User: The target is an XRE family transcriptional regulator from Actinomycetes.

Target sequence: MGWRKPVTTATGHIDTAAYQRVLGDEIRSLRKQRGWTRKELNKRLQTEISLQTLATYELGTRQCSVVRLVEICHALDVPAHEVLARVHERFFGDTPAGHVTLNLSLVAATDNPRLAPLRRWAAGRLHALPPGASPEVHLDLAALDNMAQLCQLPAADLLRTLRSMTR

Starting minibinder: NNFSKKEKKEIKKEMEKLIAKKFDLPEEAENTFKIFFAEDKHYELVKKLLAGEGMSLFFDHLAKASEDPELLEDFYEDLMN

Predicted complex (target, then binder):
Amino acid sequence: MGWRKPVTTATGHIDTAAYQRVLGDEIRSLRKQRGWTRKELNKRLQTEISLQTLATYELGTRQCSVVRLVEICHALDVPAHEVLARVHERFFGDTPAGHVTLNLSLVAATDNPRLAPLRRWAAGRLHALPPGASPEVHLDLAALDNMAQLCQLPAADLLRTLRSMTR
Amino acid sequence: NNFSKKEKKEIKKEMEKLIAKKFDLPEEAENTFKIFFAEDKHYELVKKLLAGEGMSLFFDHLAKASEDPELLEDFYEDLMN
């Protein structure tokens, strides 16, 4: 199975319908993890909504406002920002809002001269991996900032370059 | 509720015609419906749908149900309980 592109258009515009579907699926997954029906989740909501409305949020066919999302997440006992972080990661892959996931093999193989410090770092980490370990590493924002400084790039430019490599 | 064999056949055929006419459903939707349509409780659901209760929401669930069959059970729970 090959790598799938993030759900953005060829022009870089966000596919908002796809984002809605990913968000709705995340809400549904959280409800199912608790063993709840939609009626049971609905009873926990501060503001009463119809079961049809909740169902269409979960399917991603109805736009969910930020405040409504906060209410739903509160009823599910998770912070809305954590839900959005997971959705963002699924939709964009690695993003500066939370974590960046790098494949060490891809980074070590780059011929981009501006990434030479990162290439050397990735090669070292890859060499040090135990047998059978995943070559994927998760970097928080602080690690991303440090690497951007080493590459002498703004963090946003580094991230953009890294995303182009995972194509 | 018991449905006669003839009544079940008529209900199923009518619903299949509506699914076939819906252009924005995936190709698998008819087969997914046939698999779902297995027990007497499901004939009660379809009878409600044919009376006009919840058809749009049903199609929304059916469109994605080939990838996640539990979606049809979610819909059943919403409408019937």
């Amino acid at each position: 199975m090959g790598w799938r592109k993030p759900v953005t258009t060829a022009t870089g515009h966000i596919d908002t319908a796809a984002y809605q579907r990913v968000l709705g699926d995340e809400i549904r997954s959280l409800r199912k993890q608790r063993g709840w029906t939609r009626k049971e989740l609905n009873k926990r909501l501060q503001t009463e909504i119809s079961l049809q409305t909740l169902a269409t949020y979960e399917l991603g066919t109805r736009q969910c406002s930020v405040v409504r999302l906060v209410e739903i997440c509160h009823a599910l006992d998770v912070p809305a920002h954590e839900v959005l972080a997971r959705v963002h990661e699924r939709f964009f892959g690695d993003t500066p809002a939370g974590h960046v996931t790098l494949n060490l093999s891809l980074v070590a193989a780059t011929d981009n001269p501006r990434l030479a410090p990162l290439r050397r770092w990735a090669a070292g980490r890859l060499h040090a991996l135990p047998p059978g370990a995943s070559p994927e590493v998760h970097l928080d924002l602080a690690a991303l900032d440090n690497m951007a400084q080493l590459c002498q790039l703004p963090a946003a430019d580094l991230l953009r370059t890294l995303r182009s490599m995972t194509r | 509720n018991n449905f006669s064999k003839k009544e079940k056949k008529e209900i199923k055929k009518e619903m299949e015609k509506l699914i076939a006419k819906k252009f924005d459903l995936p190709e698998e939707a008819e087969n997914t419906f046939k698999i779902f349509f297995a027990e007497d409780k499901h004939y009660e659901l379809v009878k409600k749908l044919l009376a006009g209760e919840g058809m749009s929401l049903f199609f929304d669930h059916l469109a994605k149900a080939s990838e996640d069959p539990e979606l049809l059970e979610d819909f059943y729970e919403d409408l019937m309980n």

Reply: All structures and binding effects discussed here are computed predictions, not measurements.

User: I'm tempted to drop the binder mutations Lys64Arg and Glu70Ser. Would I miss a better binder?

Reply: Yes, the pair is predicted to bind far better and becomes the incumbent. On helix 4, Lys64 only grazes the target, whereas Arg64 forms a salt bridge with target Asp25, hydrogen-bonds to Leu59's backbone and rests against Arg21 despite their like charges. On helix 5, Ser70 trades a salt bridge with target Lys32 for hydrogen bonds to Arg28. Binder Glu67 and Asp74 also gain bridges to target Arg21 and Lys32, respectively. Neither mutation can take sole credit.

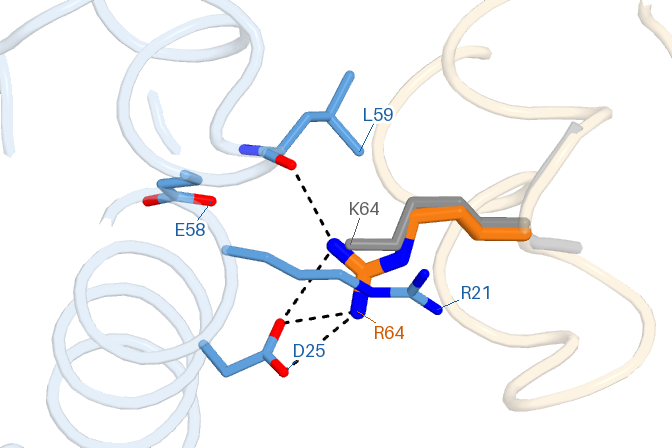
Lys64Arg, with the old side chain gray, the new one orange and target Arg21, Asp25, Glu58 and Leu59 blue. Only one of the repeated predictions is pictured each time, with dashes for its possible hydrogen bonds; the text goes by what most predictions agree on, which may be fewer bonds.

User: Does Arg64Val weaken or strengthen the grip?

Reply: It weakens the predicted grip. Short, uncharged valine only brushes target Leu59, losing the Asp25 bridge and backbone hydrogen bond, while binder Glu67 loses target Arg21. Reach and charge both seem useful here.

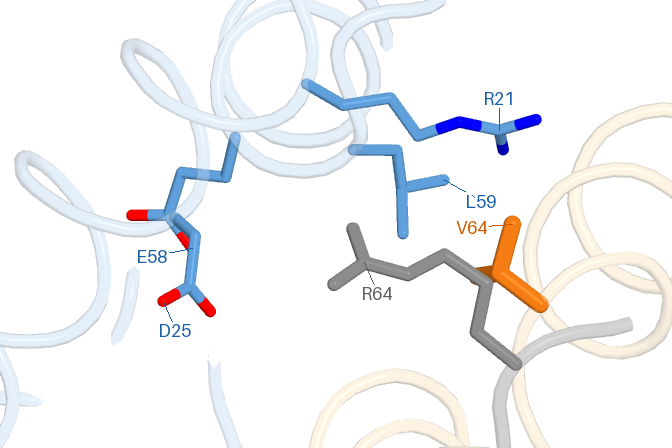
Arg64Val beside target Arg21, Asp25 and Leu59.

User: How does Asp74Leu look for binding?

Reply: Very poor; predicted binding falls sharply. Asp74 bridges target Arg28, Arg31, Lys32 and Arg38, despite nearby Glu58. The variant has no reliable placement, plausibly because leucine offers that basic cluster no countercharge.

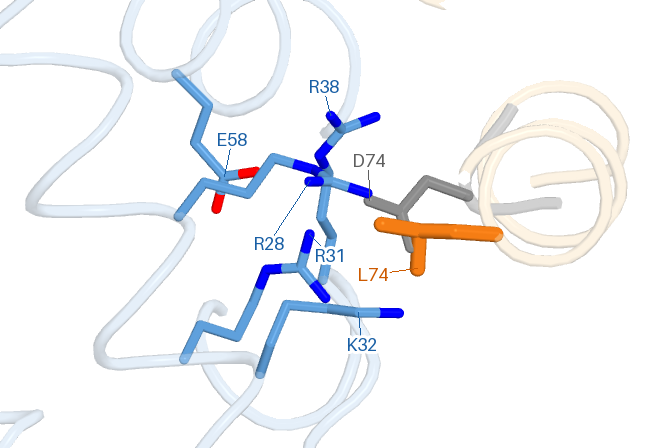
Asp74Leu overlaid on the earlier pose, with target Arg28, Arg31, Lys32 and Arg38.

User: Would dropping Asp74His with Glu77Ser mean missing a better binder?

Reply: No, drop it; modelled binding is far worse. It removes the acid facing the basic cluster and the glutamate lying against target Thr37. Lost negative charge may be responsible, but the new contacts are uncertain.

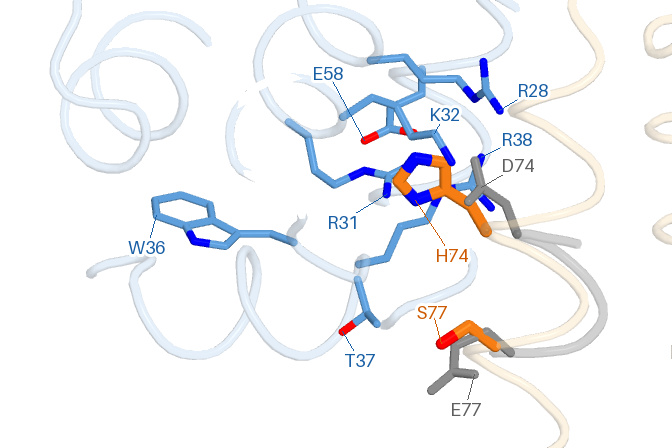
Asp74His and Glu77Ser overlaid on the earlier pose, with target Arg28, Arg31, Thr37 and Arg38.

User: Does Asp68Arg loosen or tighten the hold?

Reply: It loosens the computed hold. This loop residue gains a bridge to target Asp25 but now puts positive charge beside its former partner, Arg28. Binder Leu71 picks up target Leu59, yet binder Glu67 loses its bridge and Ser70 its backbone hydrogen bond. The losses apparently outweigh the gains.

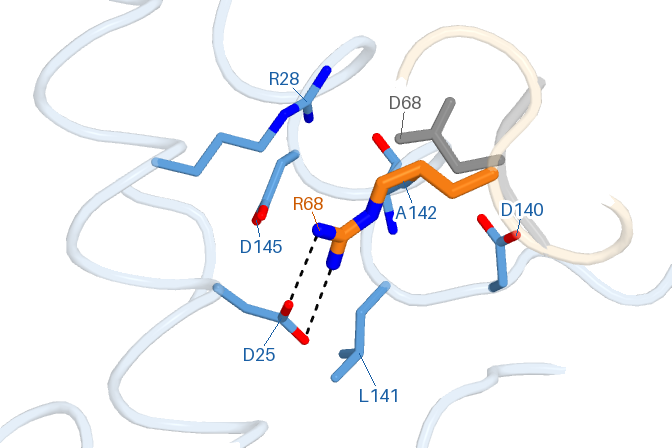
Asp68Arg near target Asp25 and Arg28, with the old binder overlaid on the new pose.

User: How does Leu71Phe look?

Reply: Promising: predicted binding improves, making this the incumbent. Leucine lies against target Arg28, while phenylalanine also reaches Leu59. The larger ring's added nonpolar contact probably outweighs binder Arg64 losing its hydrogen bond to the target backbone.

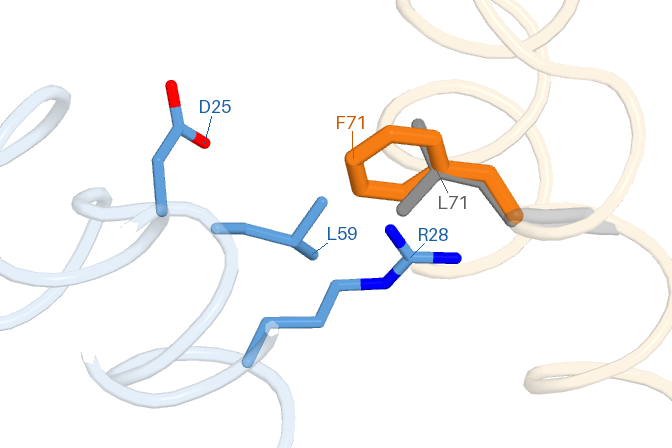
Leu71Phe beside target Asp25, Arg28 and Leu59.

User: If I skip Asp68Phe with Glu77Asp, do I miss an improvement?

Reply: No, expected binding declines steeply, and no dependable pose emerges. Phenylalanine cannot keep the bridge to target Arg28, and the shorter aspartate may not reach target Thr37. Either could contribute.

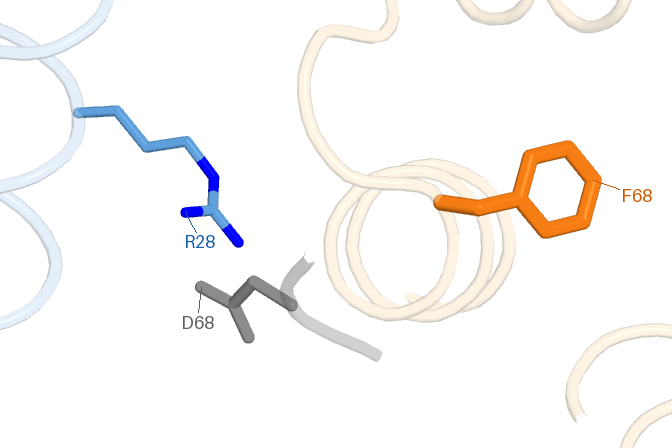
Asp68Phe overlaid on the earlier pose, with target Arg28.

User: Does Arg64Leu with Asp68Tyr weaken or strengthen binding?

Reply: It greatly weakens predicted binding. The incumbent's residues pair with target Asp25 and Arg28, respectively. The new arrangement is unresolved, but neither neutral replacement can form a salt bridge.

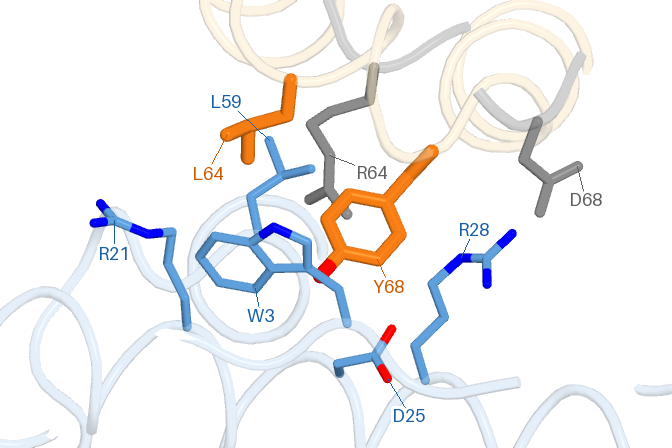
Arg64Leu and Asp68Tyr near target Arg21, Asp25 and Arg28.

User: What is the outlook for Asp60Lys with Arg64Lys?

Reply: Poor; computed binding is far worse, with no trustworthy pose. Asp60 only skims target Leu59 and Thr61, while Arg64 bridges Asp25. Lys64 lacks that bridge in the starting design, so charge alone may not suffice, though Lys60 could also hurt.

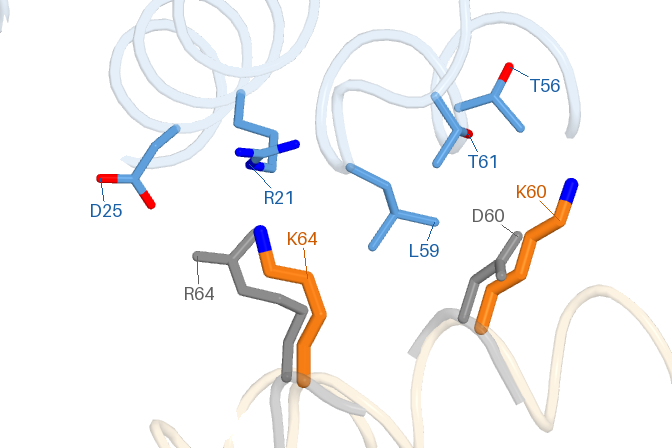
Asp60Lys and Arg64Lys near target Arg21, Asp25, Leu59 and Thr61.

User: Would leaving out Ser70Val with Asp74Leu cost me a better binder?

Reply: No, predicted binding drops heavily, and the binder's placement is unclear. Valine lacks serine's hydroxyl for bonding to target Arg28, but Asp74Leu is already very damaging alone, so valine's share is unknown.

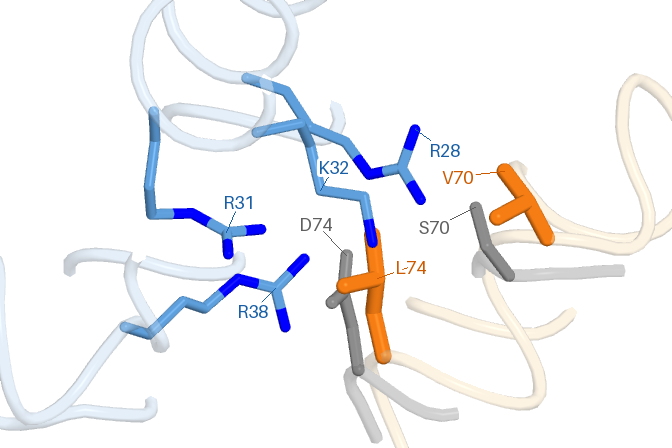
Ser70Val and Asp74Leu overlaid on the earlier pose, with target Arg28, Arg31, Lys32 and Arg38.

User: Is the grip weaker or stronger with Leu57Lys and Arg64Ala?

Reply: Much weaker in the prediction, with no settled pose. Lysine brings charge where leucine nestles against target Gln52 and Ala55, and alanine cannot bridge to target Asp25. Both are plausible costs.

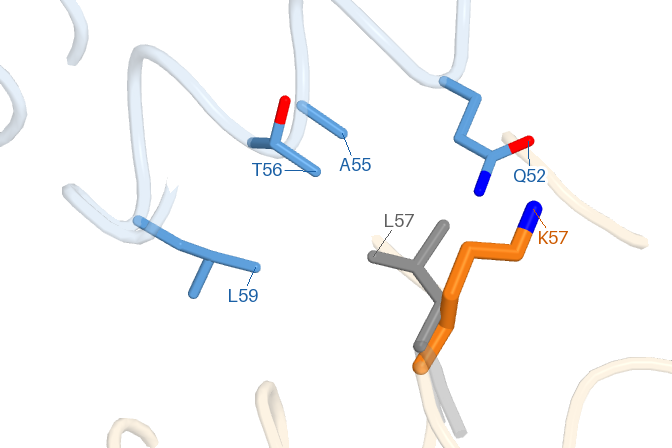
Leu57Lys beside target Gln52, Ala55, Thr56 and Leu59.

User: How does Arg64Glu with Phe71Asp look?

Reply: Very poor; modelled binding deteriorates greatly. The new contacts are uncertain, but glutamate would likely repel target Asp25, and aspartate lacks the ring that covers target Arg28 and Leu59.

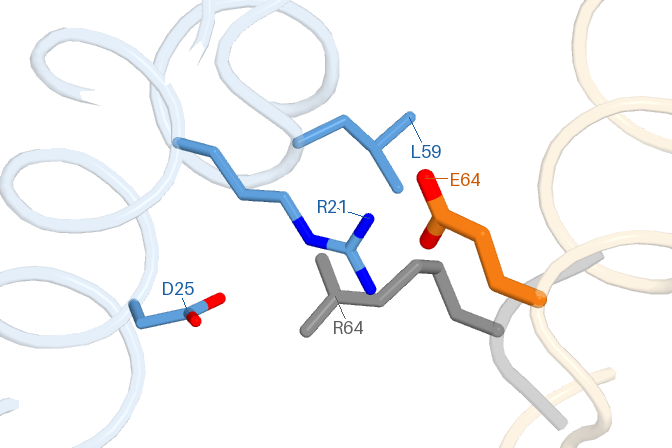
Arg64Glu overlaid on the earlier pose, with target Arg21, Asp25 and Leu59.

User: I might drop Leu18Lys. Would I miss a better binder?

Reply: No, it is predicted to bind about the same, so the incumbent stays. Neither side chain at this helix 1 position contacts the target consistently.

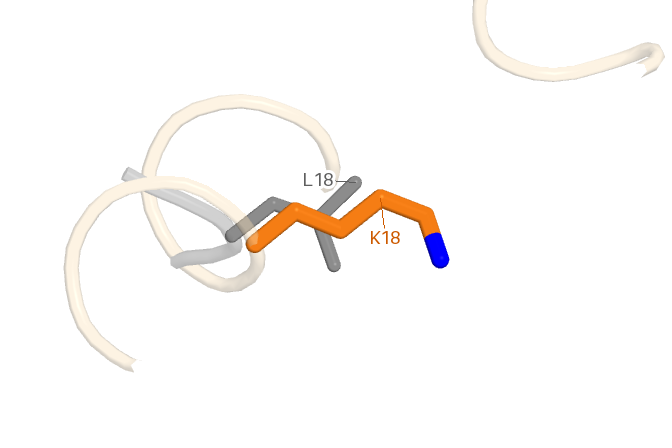
Leu18Lys, with no target residue close enough to draw.

User: Does Leu57Ile with Asp60Tyr loosen or tighten the grip?

Reply: It loosens the expected grip greatly. Ile57 keeps target Gln52 but loses Ala55, Tyr60 turns a glancing contact with target Leu59 and Thr61 into packing, and binder Glu77 loses target Thr37. Isoleucine's branching or tyrosine's bulk may disturb the fit; this round cannot separate them.

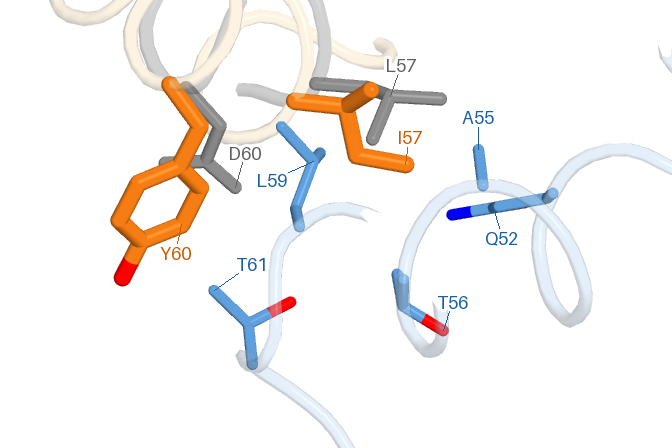
Leu57Ile and Asp60Tyr near target Gln52, Ala55, Leu59 and Thr61.

User: How does Asp74Leu look on the current incumbent?

Reply: Again very poor for predicted binding, with no reliable pose. Binder Phe71 apparently cannot compensate for removing the acid that pairs with the target's basic cluster.

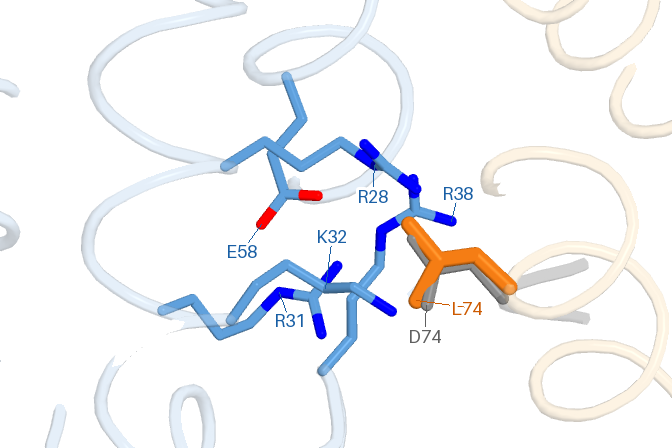
Asp74Leu overlaid on the earlier pose, with target Arg28, Arg31, Lys32 and Arg38.

User: Would dropping Phe37Leu with Leu79Tyr mean missing a better binder?

Reply: Yes, keep the pair; predicted binding improves, and it becomes the incumbent. These positions, on helices 2 and 5, have no persistent target contact before or after, so contacts do not explain the gain.

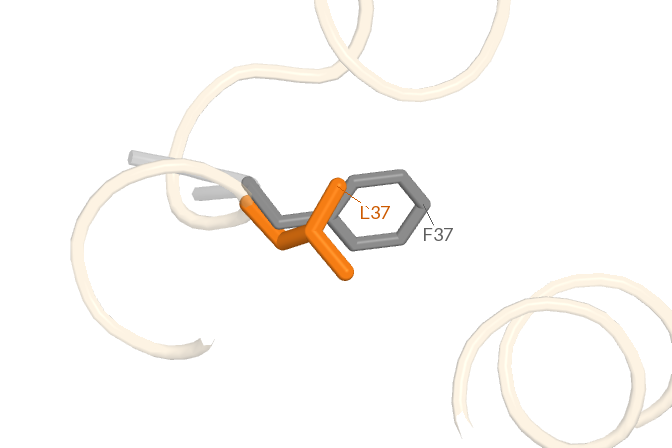
Phe37Leu, with no target residue close enough to draw.

User: Does His61Leu with Glu67Gln weaken or strengthen the hold?

Reply: It sharply weakens the computed hold and leaves the pose in doubt. On helix 4, His61 hydrogen-bonds to target Arg38 and touches Leu59, while Glu67 bridges target Arg21. Leucine cannot supply that hydrogen bond, nor glutamine that charge, so either loss may matter.

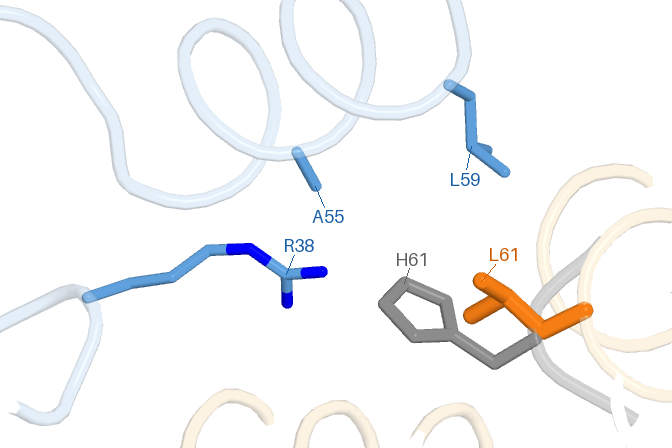
His61Leu beside target Arg38, Ala55 and Leu59.

User: Which design comes out best overall?

Reply: The one carrying Phe37Leu, Lys64Arg, Glu70Ser, Leu71Phe and Leu79Tyr. It is predicted to bind far better than the start, with a confidently modelled interface.

Its sequence: NNFSKKEKKEIKKEMEKLIAKKFDLPEEAENTFKIFLAEDKHYELVKKLLAGEGMSLFFDHLARASEDPSFLEDFYEDYMN

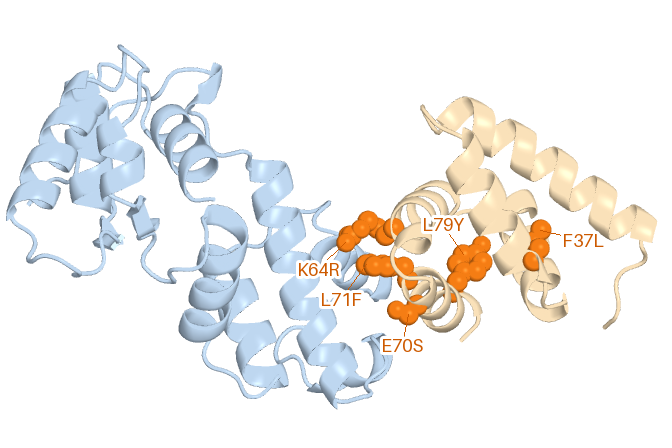
The whole final complex, with the target pale blue, the binder pale orange and side chains differing from the start as orange spheres.

User: What does this target want from a binder?

Reply: The predictions favor acids facing its basic surface. The clearest cases are binder Asp74, amid target Arg28, Arg31, Lys32 and Arg38, and binder Asp68, beside target Arg28. They also favor a long, positive Arg64 reaching target Asp25 and an aromatic Phe71 spanning target Arg28 and Leu59.

The binder's Leu57 and Glu77 add packing, His61 and Ser70 hydrogen bonds, and Glu67 and Asp78 salt bridges, though no round isolates their contributions.

The predictions disfavor removing the acid at binder position 74, reversing the charge at 68 or putting a short nonpolar residue at 64. Extra packing seems most useful when the existing charge pairs and neighboring packing survive.